# A nanobody at the meeting of a helix and a strand

An arginine marks this site. It sits on a helix beside a β-strand, with a positively charged tip that can form a salt bridge and a long stem that can rest against hydrophobic side chains. It belongs to our target, an HPF/RaiA family ribosome-associated protein from a Deltaproteobacteria bacterium.

The target sequence: MVTSGKRDGVVVDAPRNASPRQQEELGAFARHCIHRIEKELGTHDRWAIRISTTASGYTSYVEVHHLGVMLEMSGTGADGELATLDAMVRVEQLLRERRG

The starting binder, a nanobody: QVKLQQSGGGLVQPGGSLRLSCAASESVSDGDDMGWYRQAPGNQRELVATIILYGGKIYADSVKGRFTISRDNAKNTVYLQMNNLEPGDTAVYYCNLILKYSDGSKDDYWGQGTQVTVSS

In silico complex, binder last:
């Protein structure tokens, strides 16, 4: 559920033309990815995901904020879930490399 | 050894803008980290912004929305556009390059430093 994300530090913005069901599914998918990352790497202060359509597919923009620092990353894919997964894999890799 | 040549900086009034540049003497790739740190008198050097693998960007919260980092790999150069400057941004700004190698080793390089002064 996307609306509860603002209260738990996760905001997910689906494309404007997404149906309510698509918005719910994208929000749940993004939260699943975040939960898997945080289970292994620890919790973060805030996440924001914005998914938009492009002429060639989808782009997902991910921001993760922790301890006064913000990482931003994007991913692409044929649909919103694939674009978000692409971004999240990149974020996870970078967070692992920067664990100190 | 890689040398980092910084340019830009100077004296500006609050609300003003500056652009910093930093050119590396050798080729840099998308996998290498390039960015800026800053140090004010009496303080430790702190991260400002860096560009990392996949075009990812890291910003200190204090500069997000005001500063923009960008990279031109053809010129081995990283840029920092600083808008809405505040007196608290006054510091020496240092370019940083981390070259990453396939064996997992890293070489860390620093520029000479560029003074930025925000004063009315």
């Amino acid at each position: 559920m996307v609306t509860s994300g603002k209260r738990d530090g996760v905001v997910v913005d689906a494309p404007r033309n997404a149906s309510p069901r698509q918005q719910e599914e994208l929000g749940a998918f993004a939260r699943h990815c975040i939960h898997r990352i945080e289970k292994e790497l620890g919790t973060h202060d805030r996440w924001a995901i914005r998914i938009s359509t492009t002429a060639s597919g989808y782009t997902s923009y991910v921001e993760v904020h922790h301890l006064g620092v913000m990482l931003e990353m994007s991913g692409t894919g044929a649909d919103g879930e694939l674009a978000t997964l692409d971004a999240m894999v990149r974020v996870e890799q970078l967070l692992r490399e920067r664990r100190g | 050894q890689v040398k980092l040549q910084q340019s830009g900086g100077g004296l500006v009034q609050p609300g003003g803008s500056l652009r910093l540049s930093c050119a590396a003497s050798e080729s840099v790739s998308d996998g290498d980290d390039m960015g800026w740190y800053r140090q004010a008198p009496g303080n430790q050097r702190e991260l400002v912004a860096t560009i990392i693998l996949y075009g990812g960007k890291i910003y200190a919260d204090s500069v997000k929305g005001r500063f923009t980092i960008s990279r031109d790999n053809a010129k081995n150069t990283v840029y920092l556009q600083m808008n809405n400057l505040e007196p608290g941004d006054t510091a020496v700004y240092y370019c940083n390059l981390i070259l990453k190698y396939s064996d997992g080793s890293k070489d860390d390089y620093w520029g000479q430093g560029t003074q930025v002064t925000v004063s009315s």

Residues are numbered sequentially along each chain, without an antibody numbering scheme. Every structure here is predicted, and every effect comes from comparing modelled interfaces rather than from measurement.

That arginine is the target's Arg98, and it pairs with Asp33 in the binder's CDR1 loop. CDR2 supplies most other contacts, lying against the helix and hydrogen bonding to the strand. Each step makes one or more swaps in the working design, the best binder so far.

## CDR2 and the helix face

Step 1 is Tyr54Trp, in CDR2. The tyrosine lies against the target's Met73, Arg90 and Gln93 and hydrogen bonds to Gln93. Predicted binding is about the same, so tyrosine stays. Tryptophan covers the same residues and reaches the target's Leu94, but loses the hydrogen bond, perhaps an even trade.

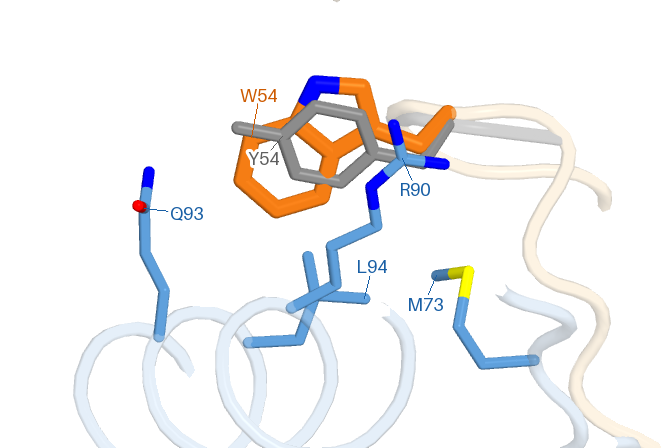
Tyr54Trp beside Met73, Arg90, Gln93 and Leu94, with the old side chain gray, the new one orange and target residues blue. Each close-up shows one of several predicted models, with close polar atoms joined by dashes; a bond that most other predictions lack is treated as absent in the text.

Step 2 combines Leu53Ser/Asp103Gly/Ser105Gly. The binder's Leu53 grazes the target's Met73, Gln93 and Leu94, while the other two, in CDR3, make no lasting contact. Computed binding goes down sharply. Serine only brushes Met73, and the salt bridges from binder Asp33 to target Arg98 and binder Lys64 to target Glu63 disappear. A smaller side chain or a floppier CDR3 could be responsible.

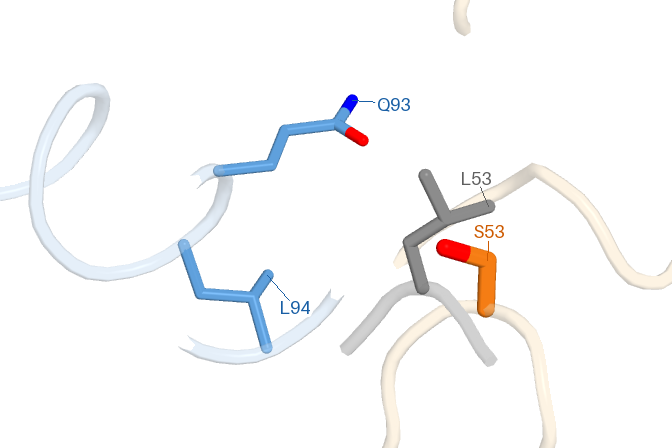
Leu53Ser near the target's Gln93 and Leu94.

Step 3 tries Asp33Arg/Ile58Val/Tyr59Lys. Besides the Arg98 bridge, this involves two CDR2 residues: Ile58 rests on the target's Leu71 and Arg98, and Tyr59 lies on its Met70, sharing a backbone hydrogen bond. The variant is a far poorer predicted binder, with no reliable placement on the target. Arginine facing Arg98 would turn attraction into repulsion, though the other swaps may also hurt.

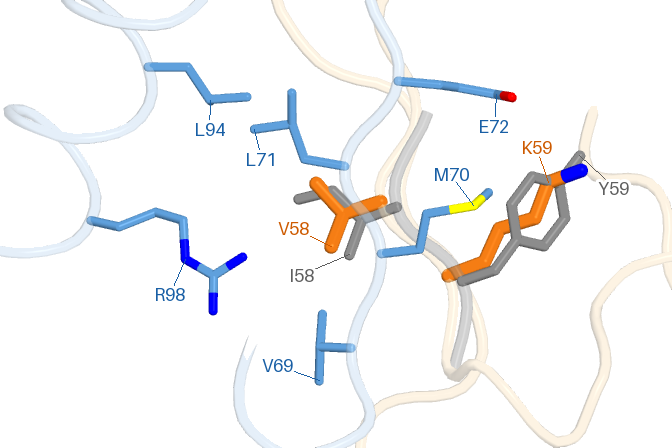
Ile58Val/Tyr59Lys with the target's Met70, Leu71, Glu72 and Arg98.

Step 4 brings Ile52Trp/Tyr54Trp/Lys57Tyr to CDR2. Ile52 touches the target's Leu94, Tyr54 covers the Met73 patch, and Lys57 bonds backbone to backbone with the target's Glu72. Predicted binding is much weaker, and the complex no longer takes a dependable shape. Trp54 was tolerated alone, so suspicion falls on the other two swaps or on their combined bulk.

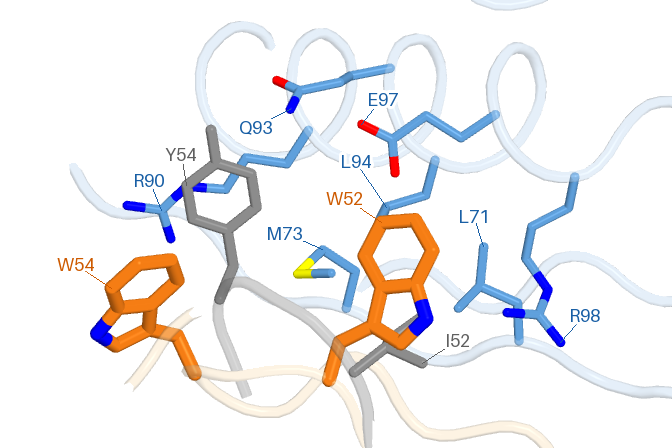
Tyr54Trp/Ile52Trp overlaid on the earlier pose, near the target's Met73, Gln93, Leu94 and Arg98.

## Where the loop meets the strand

Step 5 is Gly56Glu, at a CDR2 glycine that just skims the target's Glu72 and Met73. The swap is expected to reduce affinity greatly, and no convincing bound arrangement emerges. Glycine can sit where a long side chain cannot, so crowding is plausible. A negative charge near Glu72 may add to the trouble.

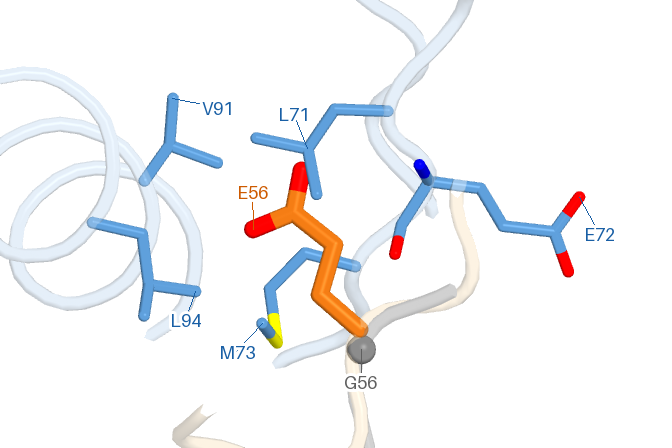
Gly56Glu overlaid on the earlier pose, beside the target's Leu71, Glu72 and Met73.

Step 6, Ile52Val/Tyr54Ser/Lys57Arg, changes the residues that meet the target's Leu94, Met73 patch and Glu72 backbone. It scores below the working design. Val52 still touches Leu94, and Arg57 keeps the backbone bond while leaning on Glu72. Ser54 hydrogen bonds to the target's Arg90 but gives up Met73 and Gln93. Elsewhere, binder Lys100 gains a salt bridge to target Glu97 as the Asp33 bridge breaks. Losing the ring is a likely cost, though it is not isolated here.

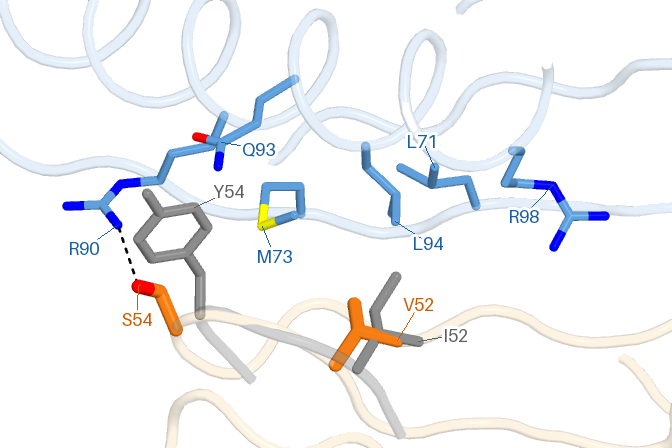
Tyr54Ser/Ile52Val with the target's Met73, Arg90, Gln93 and Leu94.

Step 7 makes Tyr54Asp alone, replacing the ring that spans the target's Met73, Arg90 and Gln93. Computed binding drops a long way. Aspartate forms a salt bridge with Arg90, but the ring's packing is gone, as is the binder's Asp33 bridge to Arg98. An ion pair apparently cannot replace broad nonpolar contact here.

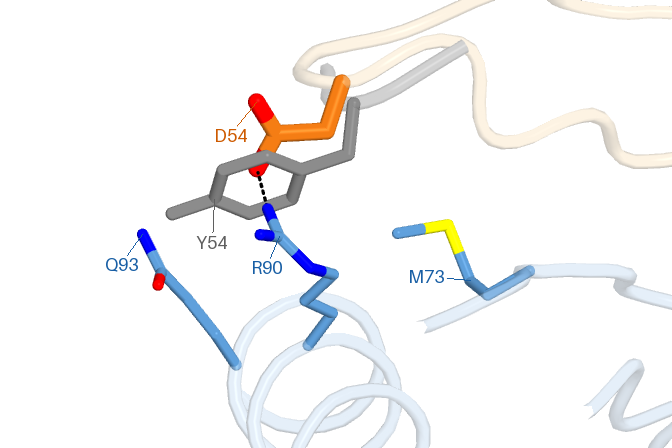
Tyr54Asp beside the target's Met73, Arg90 and Gln93.

Step 8 is Tyr54Arg/Gly56Leu/Lys57Gln, covering the ring and the two residues next to the target's Glu72. The variant scores far below the working design, and its position on the target is uncertain. Arginine could repel the target's Arg90, and leucine could overfill the glycine's space.

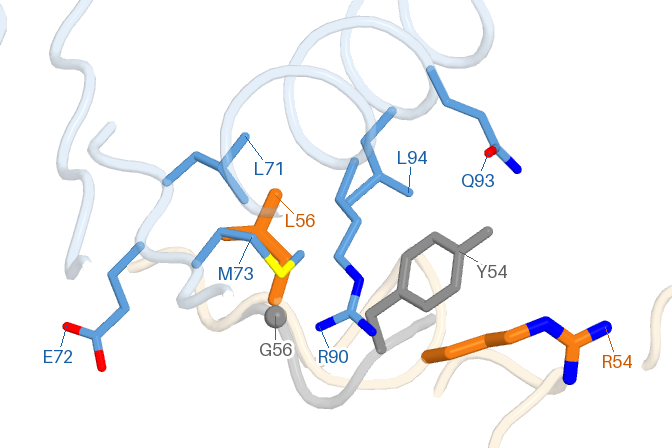
Tyr54Arg/Gly56Leu overlaid on the earlier pose, near the target's Glu72, Met73 and Arg90.

Step 9 tests Gly56Arg/Tyr59Trp/Lys100Asn. The glycine skims the target's strand, Tyr59 rests on its Met70, and Lys100 in CDR3 has no steady partner. Predicted binding is far weaker, with no settled binding mode. The swaps cannot be separated, but a long side chain at 56 fares badly with either charge, which suggests a problem of size.

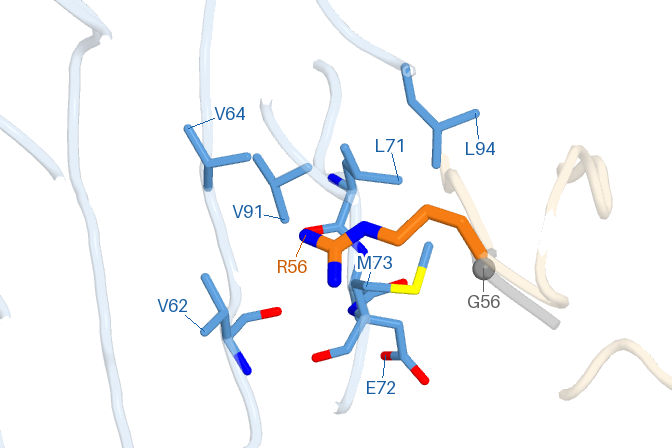
Gly56Arg overlaid on the earlier pose, among the target's Leu71, Glu72, Met73 and Leu94.

In step 10, Tyr54Leu/Gly56Phe/Lys57Glu again alters the residues facing the target's Met73 and Glu72. The result is a much poorer predicted binder that cannot be placed reliably. Phenylalanine may be too large for position 56, while Glu57 would bring a like charge toward Glu72.

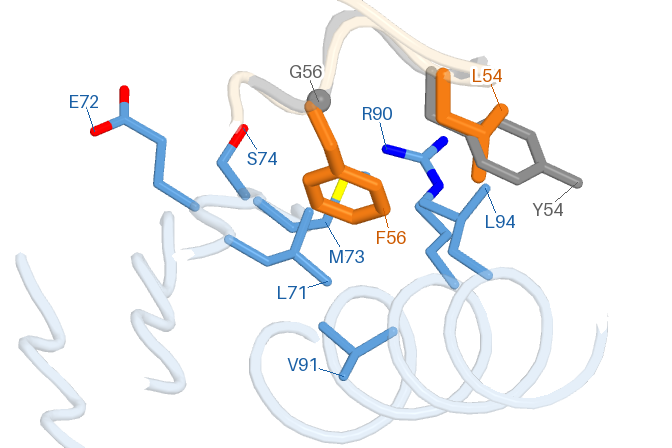
Tyr54Leu/Gly56Phe overlaid on the earlier pose, near the target's Glu72, Met73, Arg90 and Leu94.

## The helix rim and the strand edge

Step 11 is Leu53Trp, where the leucine makes only glancing contact with the target's Met73, Gln93 and Leu94. Computed binding falls steeply, leaving no trustworthy complex to inspect. Light contact need not mean spare room, and a large, rigid ring may not fit against the helix.

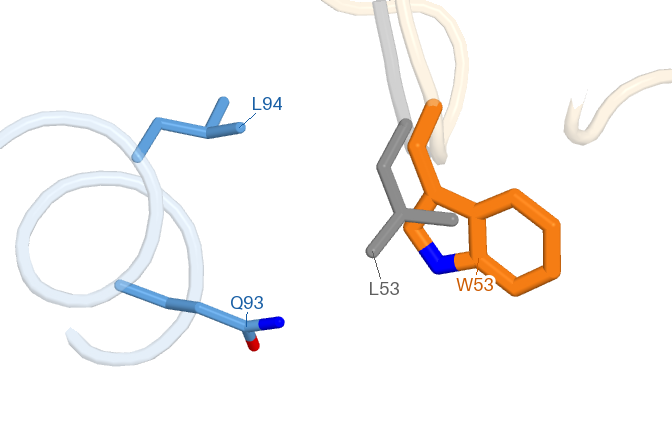
Leu53Trp near the target's Gln93 and Leu94.

Step 12 introduces Ile58Trp/Tyr59Ile/Lys100His. Ile58 sits against the target's Leu71 and Arg98, Tyr59 against its Met70, and Lys100 is unpaired. Together the swaps are expected to reduce affinity severely, and the bound geometry becomes unclear. Tryptophan might wedge the partners apart, or isoleucine might cover Met70 less well than a ring.

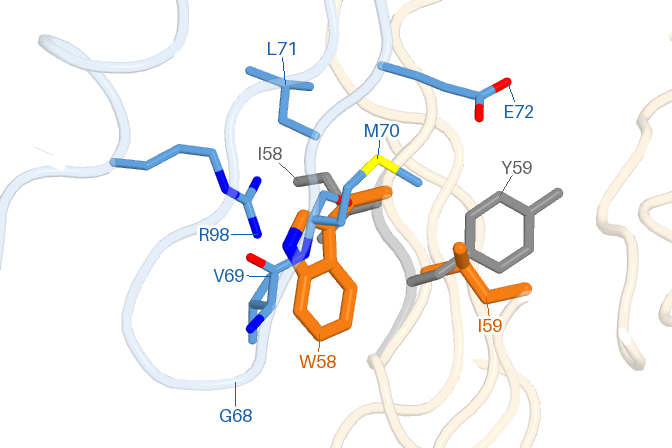
Ile58Trp/Tyr59Ile overlaid on the earlier pose, along the target's Met70, Leu71 and Arg98.

Step 13 is Leu53Lys, replacing the leucine that brushes the target's Met73, Gln93 and Leu94. Predicted binding is stronger, and this becomes the working design. Lysine forms a salt bridge with the target's Glu97, although binder Ile58 slips off Arg98. Slender and flexible, lysine can probably reach a charge that serine and tryptophan cannot pair with, turning a marginal position into a useful one.

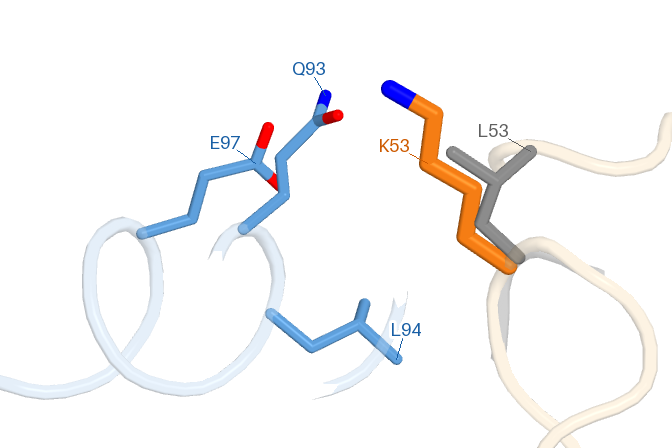
Leu53Lys with the target's Gln93, Leu94 and Glu97.

Step 14 adds Tyr54Phe/Gly56Ala/Tyr59Phe to the Lys53 design. Here Tyr54 touches the target's Met73, Arg90, Gln93 and Leu94 and hydrogen bonds to Gln93, Gly56 skims the strand, and Tyr59 lies on Met70. Computed binding goes up, and all three swaps are carried forward.

Phe54 keeps the packing without the hydrogen bond, and Phe59 keeps both its backbone bond and its hold on Met70. Ala56 now nestles against Met73, and binder Ile58 regains Arg98. A methyl group may fill a gap too small for the larger residues tried at 56, but the gain belongs to the trio as a whole.

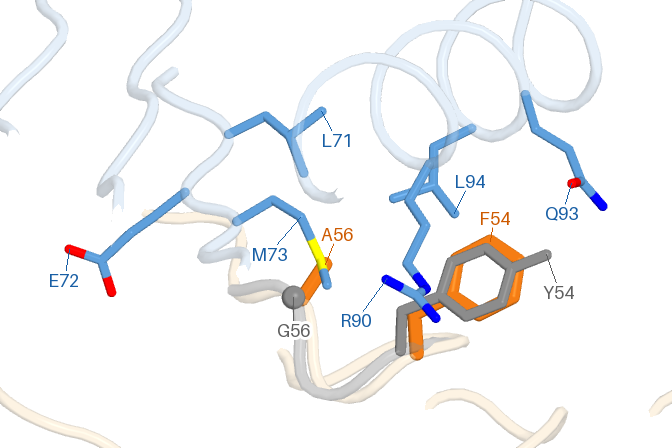
Tyr54Phe/Gly56Ala beside the target's Met73, Arg90, Gln93 and Leu94.

## Backbone pairing and its neighbors

Step 15 is Phe59Pro. The phenylalanine contacts the target's Met70 through both ring and backbone. This variant scores far below the working design, with no credible docked structure. Proline lacks the amide hydrogen used in strand pairing and constrains the backbone, so it probably disrupts the pairing as well as removing the aromatic ring.

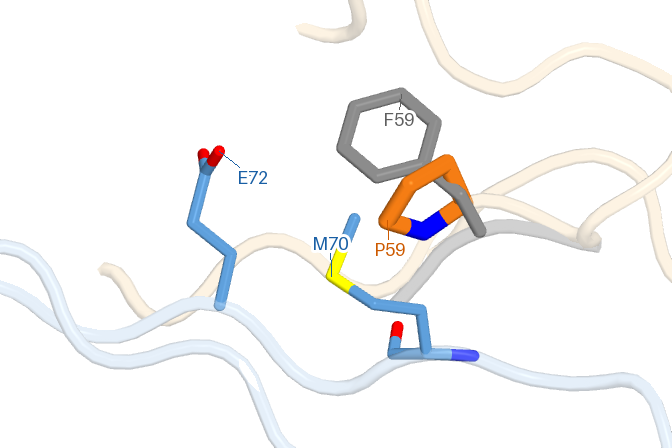
Phe59Pro overlaid on the earlier pose, beside the target's Met70 and Glu72.

Step 16 makes Ile52Val, at a residue now resting on the target's Leu94 and Arg98. Predicted binding is essentially unchanged, and isoleucine stays. Valine only grazes those two residues, while the binder's framework Leu47 picks up the target's Val69. Slight trimming seems tolerable here.

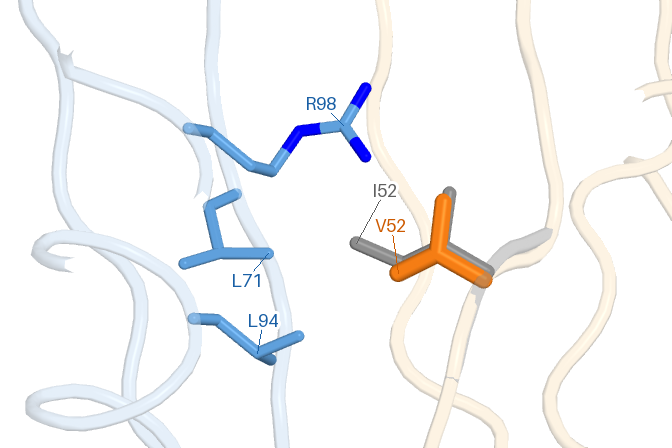
Ile52Val near the target's Leu71, Leu94 and Arg98.

Step 17 is Lys57Arg, where the lysine shares a backbone hydrogen bond with the target's Glu72. Computed binding holds about level, so lysine remains. Arginine keeps that bond and the positive charge, probably making the two interchangeable. Since both this swap and Ile52Val are neutral in the current design, Ser54 looks the likeliest source of the loss in step 6.

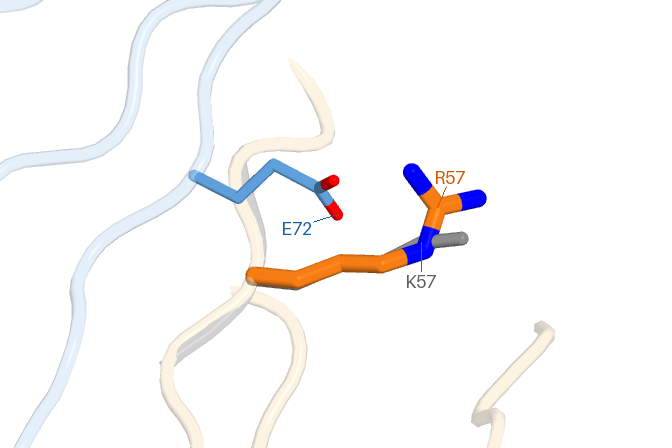
Lys57Arg beside the target's Glu72.

## The whole interface

The best design comes from step 14 and carries Leu53Lys/Tyr54Phe/Gly56Ala/Tyr59Phe. Its predicted binding is far stronger than the starting nanobody's, and its interface is modelled with confidence.

Its sequence: QVKLQQSGGGLVQPGGSLRLSCAASESVSDGDDMGWYRQAPGNQRELVATIIKFGAKIFADSVKGRFTISRDNAKNTVYLQMNNLEPGDTAVYYCNLILKYSDGSKDDYWGQGTQVTVSS

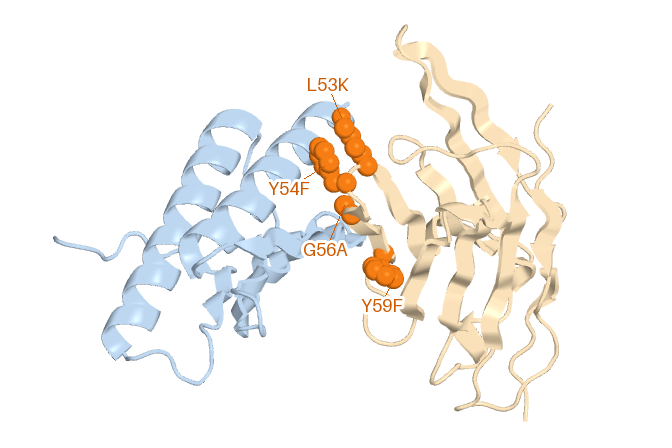
The final complex, with the target pale blue, the binder pale orange and side chains that differ from the start as orange spheres.

The predictions favor a binder that pairs with the target's strand and fits snugly against the neighboring helix. Binder positions 57 and 59 bond to the backbone of the target's Glu72 and Met70, with lysine or arginine at 57 and a ring at 59. Position 54 does best with an aromatic side chain over the target's Met73, Arg90, Gln93 and Leu94, and needs no hydroxyl. Position 56 suits alanine or glycine, while isoleucine at 58 and isoleucine or valine at 52 face the target's Leu71 and Leu94, respectively.

Around this core, the favored design matches charges: binder Asp33 with target Arg98, Lys53 with Glu97, and framework Lys64 with Glu63. The binder's Lys100 remains near the like-charged Arg98, with no swap there tested alone.

The predictions argue against tryptophan at 53, aspartate at 54, long or bulky side chains at 56 and proline at 59. Bulk at 52 or 58 and a reversed charge at 33 also look risky, though those swaps appear only in combinations.